Client: What surface does this minibinder cover on its target, an acyl-CoA thioesterase from Alphaproteobacteria?

Target sequence: MNTLVEKCGRQPSIRTVPMPSDLNANGHIFGGWILSQMDLAAGGEAISYCNGPVATVAITGMQFHQPVLPGDLLSVYTDVVKVGTTSITIHIEVMVLRRGNDKEIKVTEGDFVFVSLDEAHRPKKIDKEA

Starting binder, 75 residues: MTLRELLAEARRQGDSSLAMFLVVARLGENPKARIRPDGELELRYEADGFPKVYTVAVPDPESELVRRVRAALSQ

Modelled complex:
């Protein structure tokens, strides 16, 4: 049995499995749950980059390639792709490792846009890093 | 058709992108839908004290179901 590193090759922001309560009536994992995992993963990276609280203001370019099934090992990969004055855009790829597969397959992708917030919950300028 | 009925139909057709679009539309306030110039389906709505945007690529943006979704979310 190869290790997860050998099968996946990347360090994810989140690695988890769907729970039975996340199934819809058709036996597929509920899309809202997938969006929440993406928001959680990208939000964590945005908080770290902005060094403070953020709010999600846009989810763009969403593509659903494959359903997520019970028993899948779900991994969420995030990358900062744009930093504006008060906003940060994070690209997200959701991959699964399915029983019988040697490699992850892409199930969902999209961009999440967050706004950096000050203590009064208003947009705050982001200090860009090199 | 209601948003619930449209969602059920999107699921029956296997259109996961449109189904998720409708899930987001049901959760937000004041949802409005349009087709973007690039062909993506765009939802503008309000949640958590902010205006928000959700866009998704759908298999056929000119389908009857998409037209019904847009009509349901034009008001």

Consultant: The site spans several strands, part of a helix and the surrounding loops. Every structure and outcome here is a computed prediction, and none is a measurement.

Client: The first trial is Y54F, in binder strand 3. The start has no reliable pose, so the tyrosine's contacts are unknown. How does the variant compare?

Consultant: It is predicted to bind about as well as the start, which remains the current lead. Removing the hydroxyl leaves the pose unresolved.

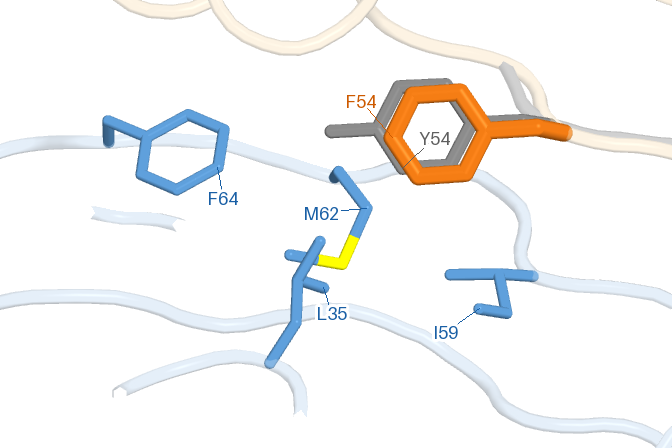
Y54F is shown with the old side chain gray, the new one orange, and target L35, I59, M62 and F64 blue. Each close-up shows one of several predicted models, with close polar atoms joined by dashes; the text goes by what most predictions agree on, which may be fewer bonds.

Client: Is F50V, on the same strand and also without known contacts, a stronger binder?

Consultant: No, it is predicted to be weaker. The larger ring may be useful, but neither design has a pose firm enough to show why.

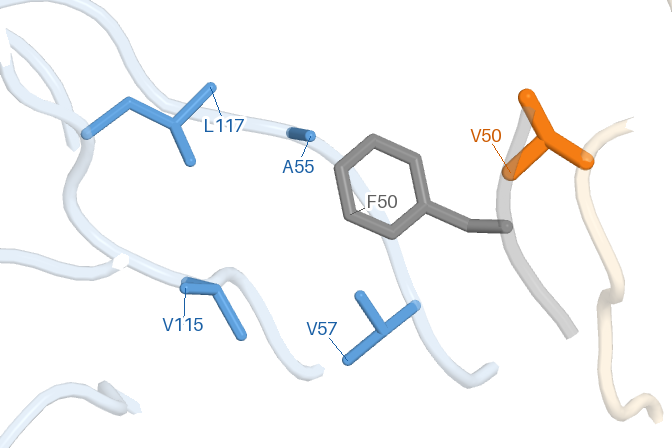
F50V is shown with target A55, V57, V115 and L117.

Client: What is your verdict on K52F, replacing a strand 3 lysine whose partners are likewise unknown?

Consultant: Favourable; predicted binding goes up, and this becomes the current lead. A clear pose emerges, with F52 against target T56, V57, A58 and I59. An aromatic ring probably suits this largely nonpolar strand better than a charge does.

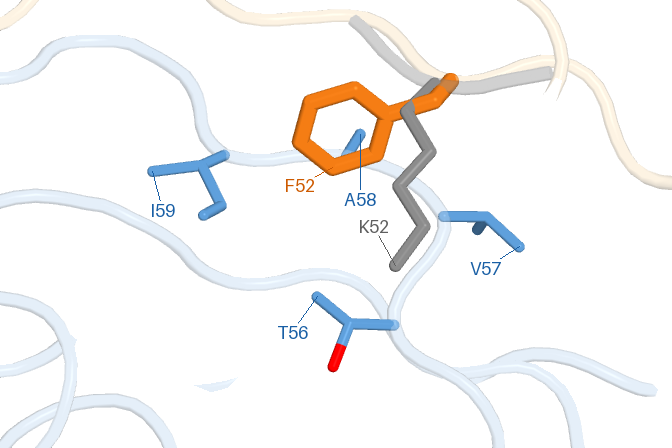
K52F is shown with target T56, V57, A58 and I59.

Client: Binder R11, in helix 1, grazes target F30. Would R11H hurt?

Consultant: Yes, it's predicted to hurt badly, and the pose becomes uncertain. Histidine lacks arginine's reach and dependable charge, though so faint a contact hardly explains the loss.

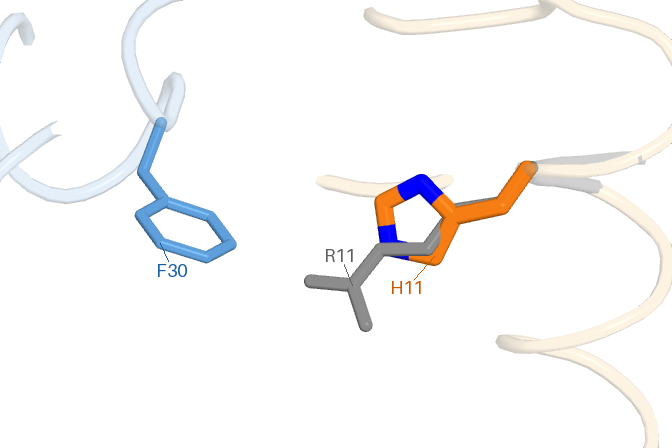
R11H is overlaid on the earlier pose beside target F30.

Client: Binder A57, in a loop, shares a backbone hydrogen bond with target M62. Does A57V improve binding?

Consultant: No, it's predicted to be roughly neutral, so alanine stays. Valine keeps the bond and meets target G61 and Q63, while binder E40 and T55 gain bonds to the G61 backbone. However, binder M20 loses target G32, and binder F50 loses target L117 and P123. The gains and losses may cancel.

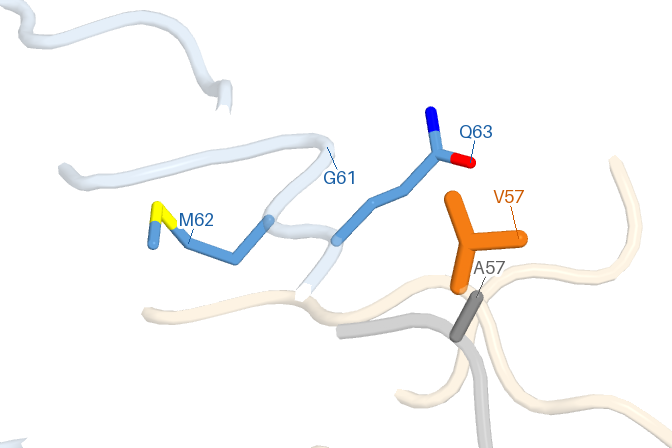
A57V is shown with target G61, M62 and Q63.

Client: Binder P51, in strand 3, only brushes target V57. How does P51F compare with the current lead?

Consultant: It is expected to bind far more weakly, with no dependable placement. Proline restricts the backbone, so it may shape the strand for its neighbours.

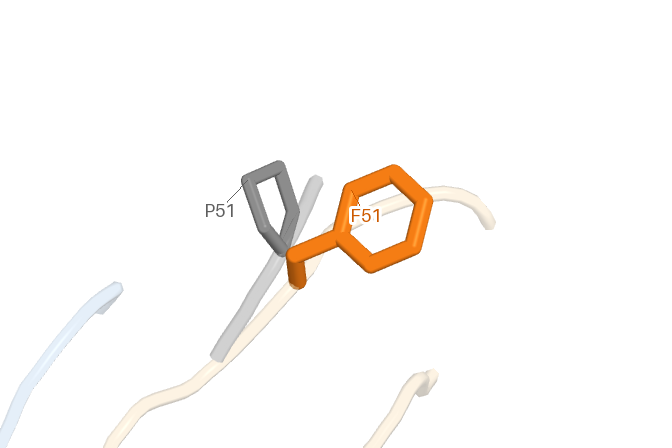
P51F is overlaid on the earlier pose, with no target residue close enough to draw.

Client: Is P51A, a smaller replacement at that same light contact, stronger than the current lead?

Consultant: No, weaker in the prediction, though less drastically than P51F. The pose is again unsettled, suggesting that bulk is not the only problem.

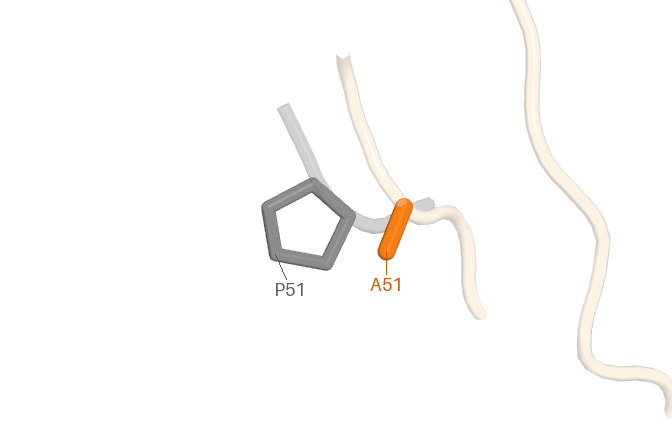
P51A is shown with no target residue close enough to draw.

Client: Binder M20, in helix 2, rests against target G31, G32 and F64. Your verdict on M20A?

Consultant: Unfavourable; predicted binding falls sharply and no clear pose remains. With its present neighbours, helix 2 may rely on methionine's packing to stay seated.

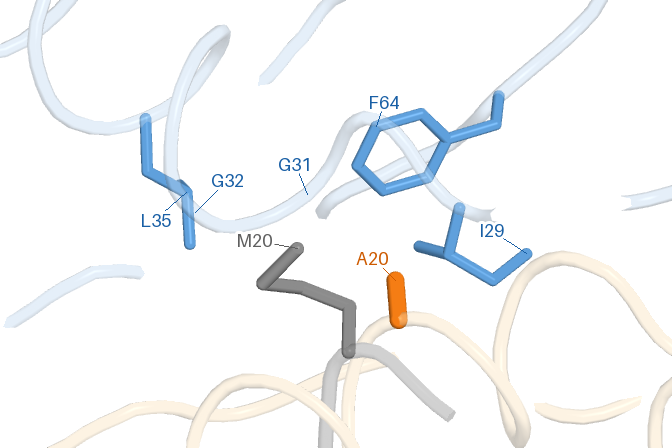
M20A is shown with target I29, G31, G32, L35 and F64.

Client: Back at binder P51 and its glancing contact with target V57, would P51I hurt?

Consultant: Yes, a large loss is predicted, with no trustworthy pose. Isoleucine usually suits strands, so this supports a role for proline's particular geometry.

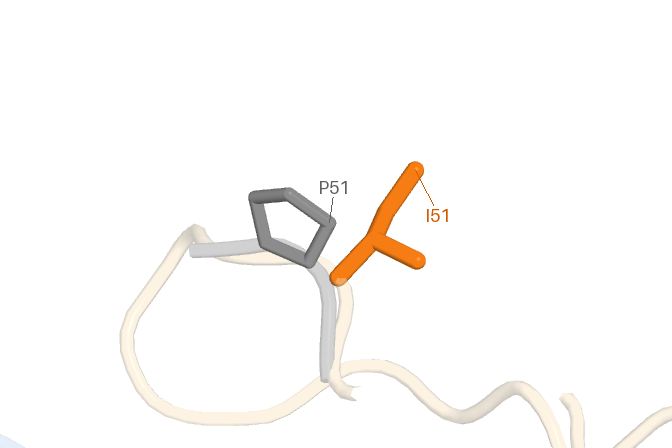
P51I is overlaid on the earlier pose, with no target residue close enough to draw.

Client: Binder E40, in strand 2, just reaches target G61. Does E40N improve binding?

Consultant: No, it makes predicted binding much worse and leaves the placement unclear. Asparagine is shorter and uncharged, but that marginal contact doesn't account for the drop.

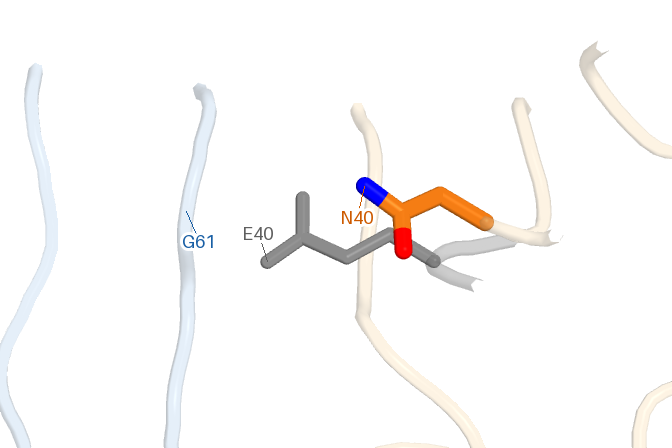
E40N is shown with target G61.

Client: Binder F50 now lies against target V57, L117 and P123. How does F50Q compare?

Consultant: It is modelled as binding far more weakly than the current lead, without a defined pose. Taken with F50V, this suggests that the nonpolar patch needs both size and hydrophobicity.

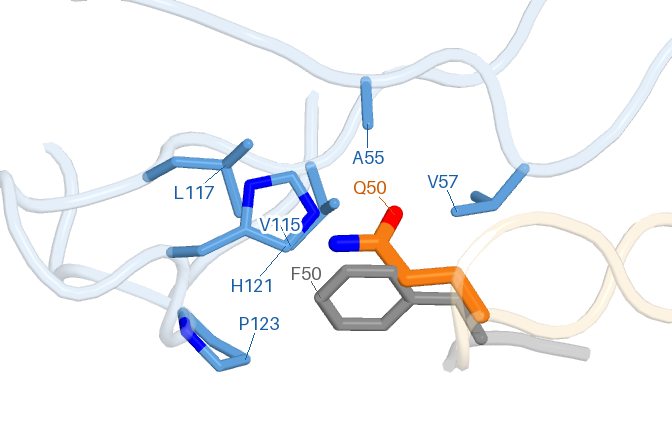
F50Q is overlaid on the earlier pose beside target A55, V57, V115, L117, H121 and P123.

Client: Binder F52 covers target T56 through I59. Is F52Y stronger?

Consultant: No, it is predicted to be far weaker, and its position is uncertain. The added hydroxyl may crowd the strand or be buried without a partner. As with lysine, a polar tip seems unwelcome.

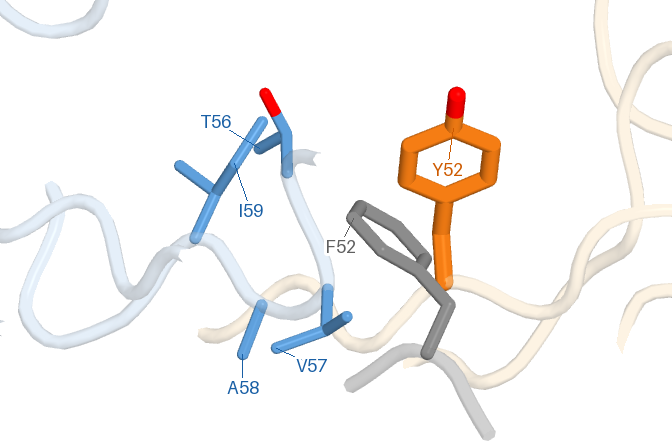
F52Y is shown with target T56, V57, A58 and I59.

Client: Binder T55, in strand 3, pairs its backbone with target I59 and M62, touches T60 and bonds to the G61 backbone. Your verdict on T55S?

Consultant: Strongly unfavourable; computed binding drops and the pose is no longer reliable. Serine keeps the hydroxyl but lacks the methyl branch, which probably supplies packing and favours the extended shape needed for strand pairing.

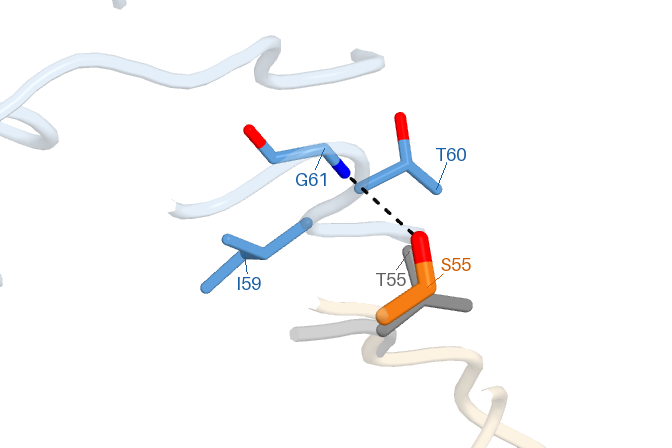
T55S is shown with target I59, T60 and G61.

Client: Binder A19, in helix 2, has no consistent contact with the target. Would A19D hurt?

Consultant: No, it's predicted to help greatly, making K52F+A19D the current lead. D19 grazes target F30, and binder S16 now meets target F64. The helix may settle better, although these modest contacts don't fully explain the gain.

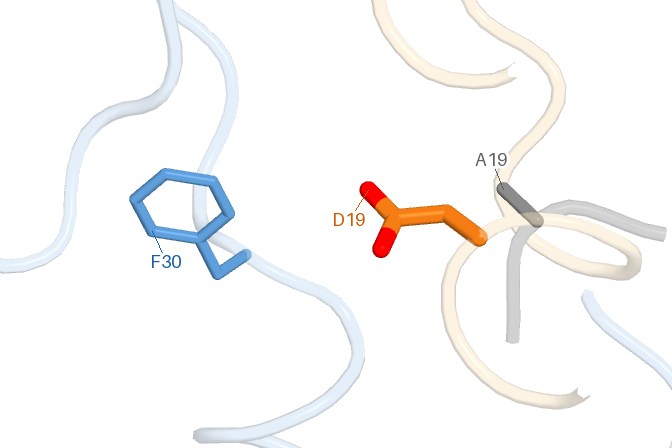
A19D is shown with target F30.

Client: Binder E40 now skims target G61 and M62. Does E40L improve binding?

Consultant: No, predicted binding is much worse, and leucine holds no lasting target contact. Since both uncharged replacements fare badly, the carboxylate may matter in a way the contacts don't reveal.

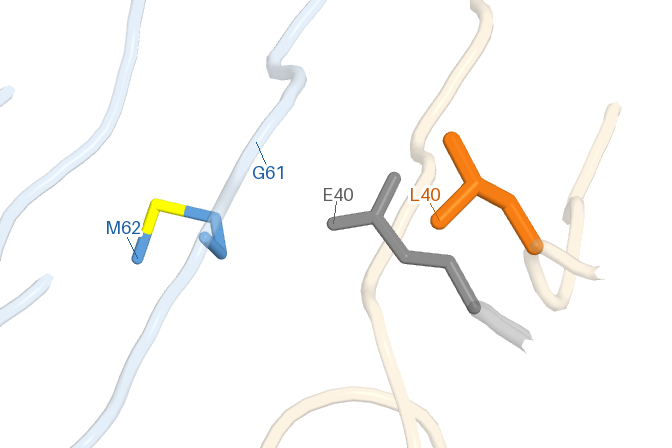
E40L is shown with target G61 and M62.

Client: Binder M20 now sits against target G31, G32, L35 and F64. How does M20A compare when made in the current lead?

Consultant: It is predicted to bind far more tightly and is carried forward. A20 keeps target L35 and F64. Binder D19 now packs against target F30 and hydrogen bonds to the G31 backbone, while binder R11 gains a backbone bond with target A25.

Only A19D separates this from the earlier M20A trial. The smaller side chain plausibly lets aspartate approach the start of the target helix, where exposed backbone NH groups suit a carboxylate. Without aspartate, there may be nothing to repay the lost packing.

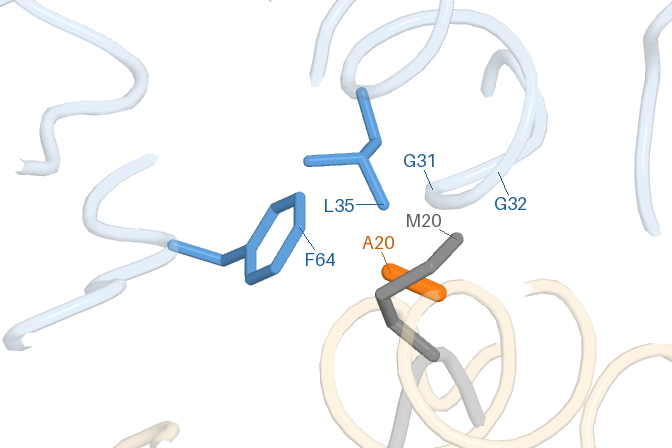
M20A is shown with target G31, G32, L35 and F64.

Client: Binder Y54 lies against target L35, I59 and M62. Is Y54F stronger in this setting?

Consultant: No, it is predicted to be about equivalent, so tyrosine stays. Phenylalanine meets the same residues, suggesting that the ring does the work and the hydroxyl adds little.

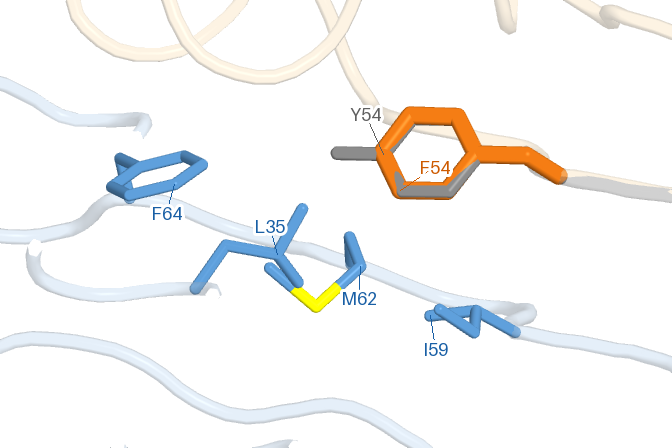
Y54F is shown with target L35, I59, M62 and F64.

Client: Binder R11 has that backbone bond with target A25 and leans on target F30. Your verdict on R11A?

Consultant: Unfavourable; predicted binding goes down. Alanine keeps neither contact. Binder S17 picks up target F64, and binder A20 trades target L35 for G31. Arginine's long side chain may lie against the F30 ring and so hold its own backbone in bonding position.

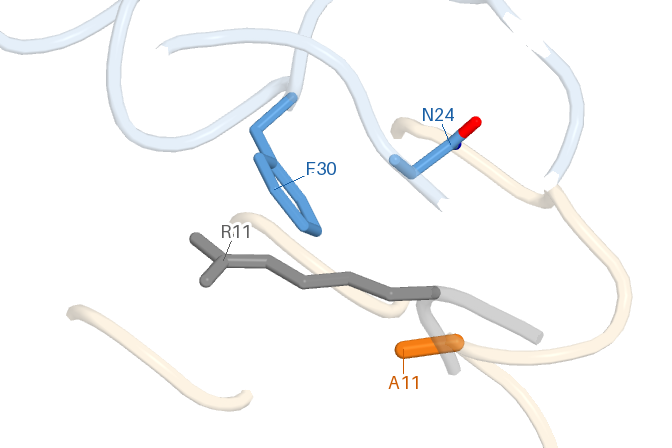
R11A is shown with target N24 and F30.

Client: Binder A57 still bonds through its backbone to target M62. Would A57P hurt?

Consultant: Yes, it's predicted to hurt severely. Proline only skims target M62 and Q63, and the bond disappears, as do those from binder T55 to target G61 and M62. Unlike alanine and valine, proline has no backbone NH to donate, which probably frays this end of the pairing.

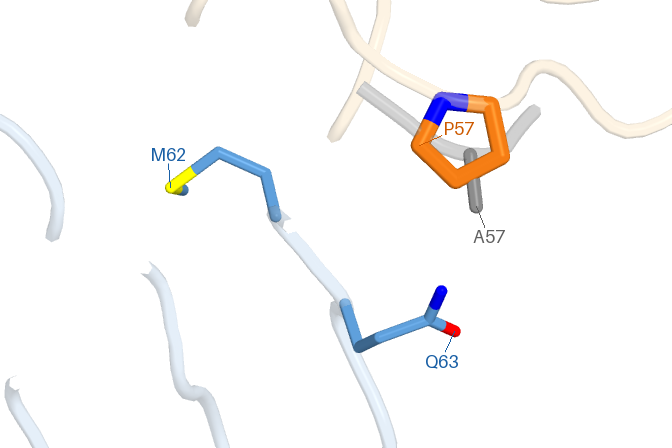
A57P is shown with target M62 and Q63.

Client: Which design is best overall?

Consultant: K52F+A19D+M20A, which has a confidently modelled interface and is predicted to bind far better than the start.

Final sequence: MTLRELLAEARRQGDSSLDAFLVVARLGENPKARIRPDGELELRYEADGFPFVYTVAVPDPESELVRRVRAALSQ

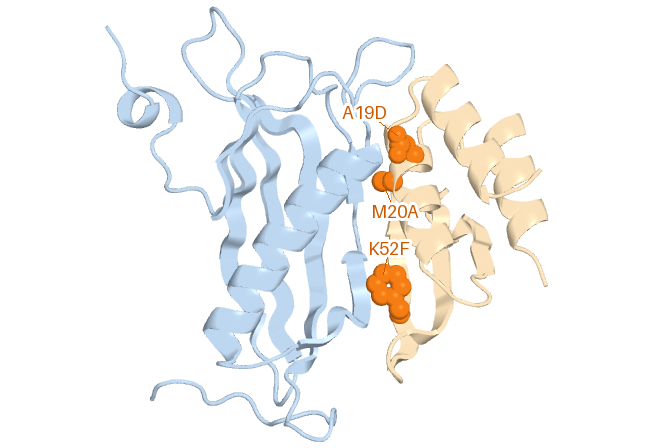
The whole final complex is shown with the target pale blue, the binder pale orange and the side chains that differ from the start as orange spheres.

Client: What does this target want from a binder?

Consultant: The predictions favor a binder strand paired with the target's own, through backbone bonds from binder V53, T55 and A57 to target V57, I59 and M62. They favor branched threonine at binder position 55, an available backbone NH at 57 and proline at 51.

Hydrophobic side chains line that pairing. Binder F50 covers the patch around target L117 and P123, binder F52 lies along target T56 through I59, and either tyrosine or phenylalanine serves at binder position 54. Binder V56 and V23 add packing and D48 bonds to target H121, though no trial tests them.

On the binder's helix 2, the preference is aspartate at 19 together with small alanine at 20, with the aspartate bonding to the backbone of target G31 and G32. Binder R11 is favored beside target F30, as is binder E40 despite its slight contact.

In the binder, the predictions argue against polar groups at 50 or 52, a smaller residue at 50, serine at 55, proline at 57 and trimming position 20 without D19. They also caution against treating a residue as free to change just because it makes little contact.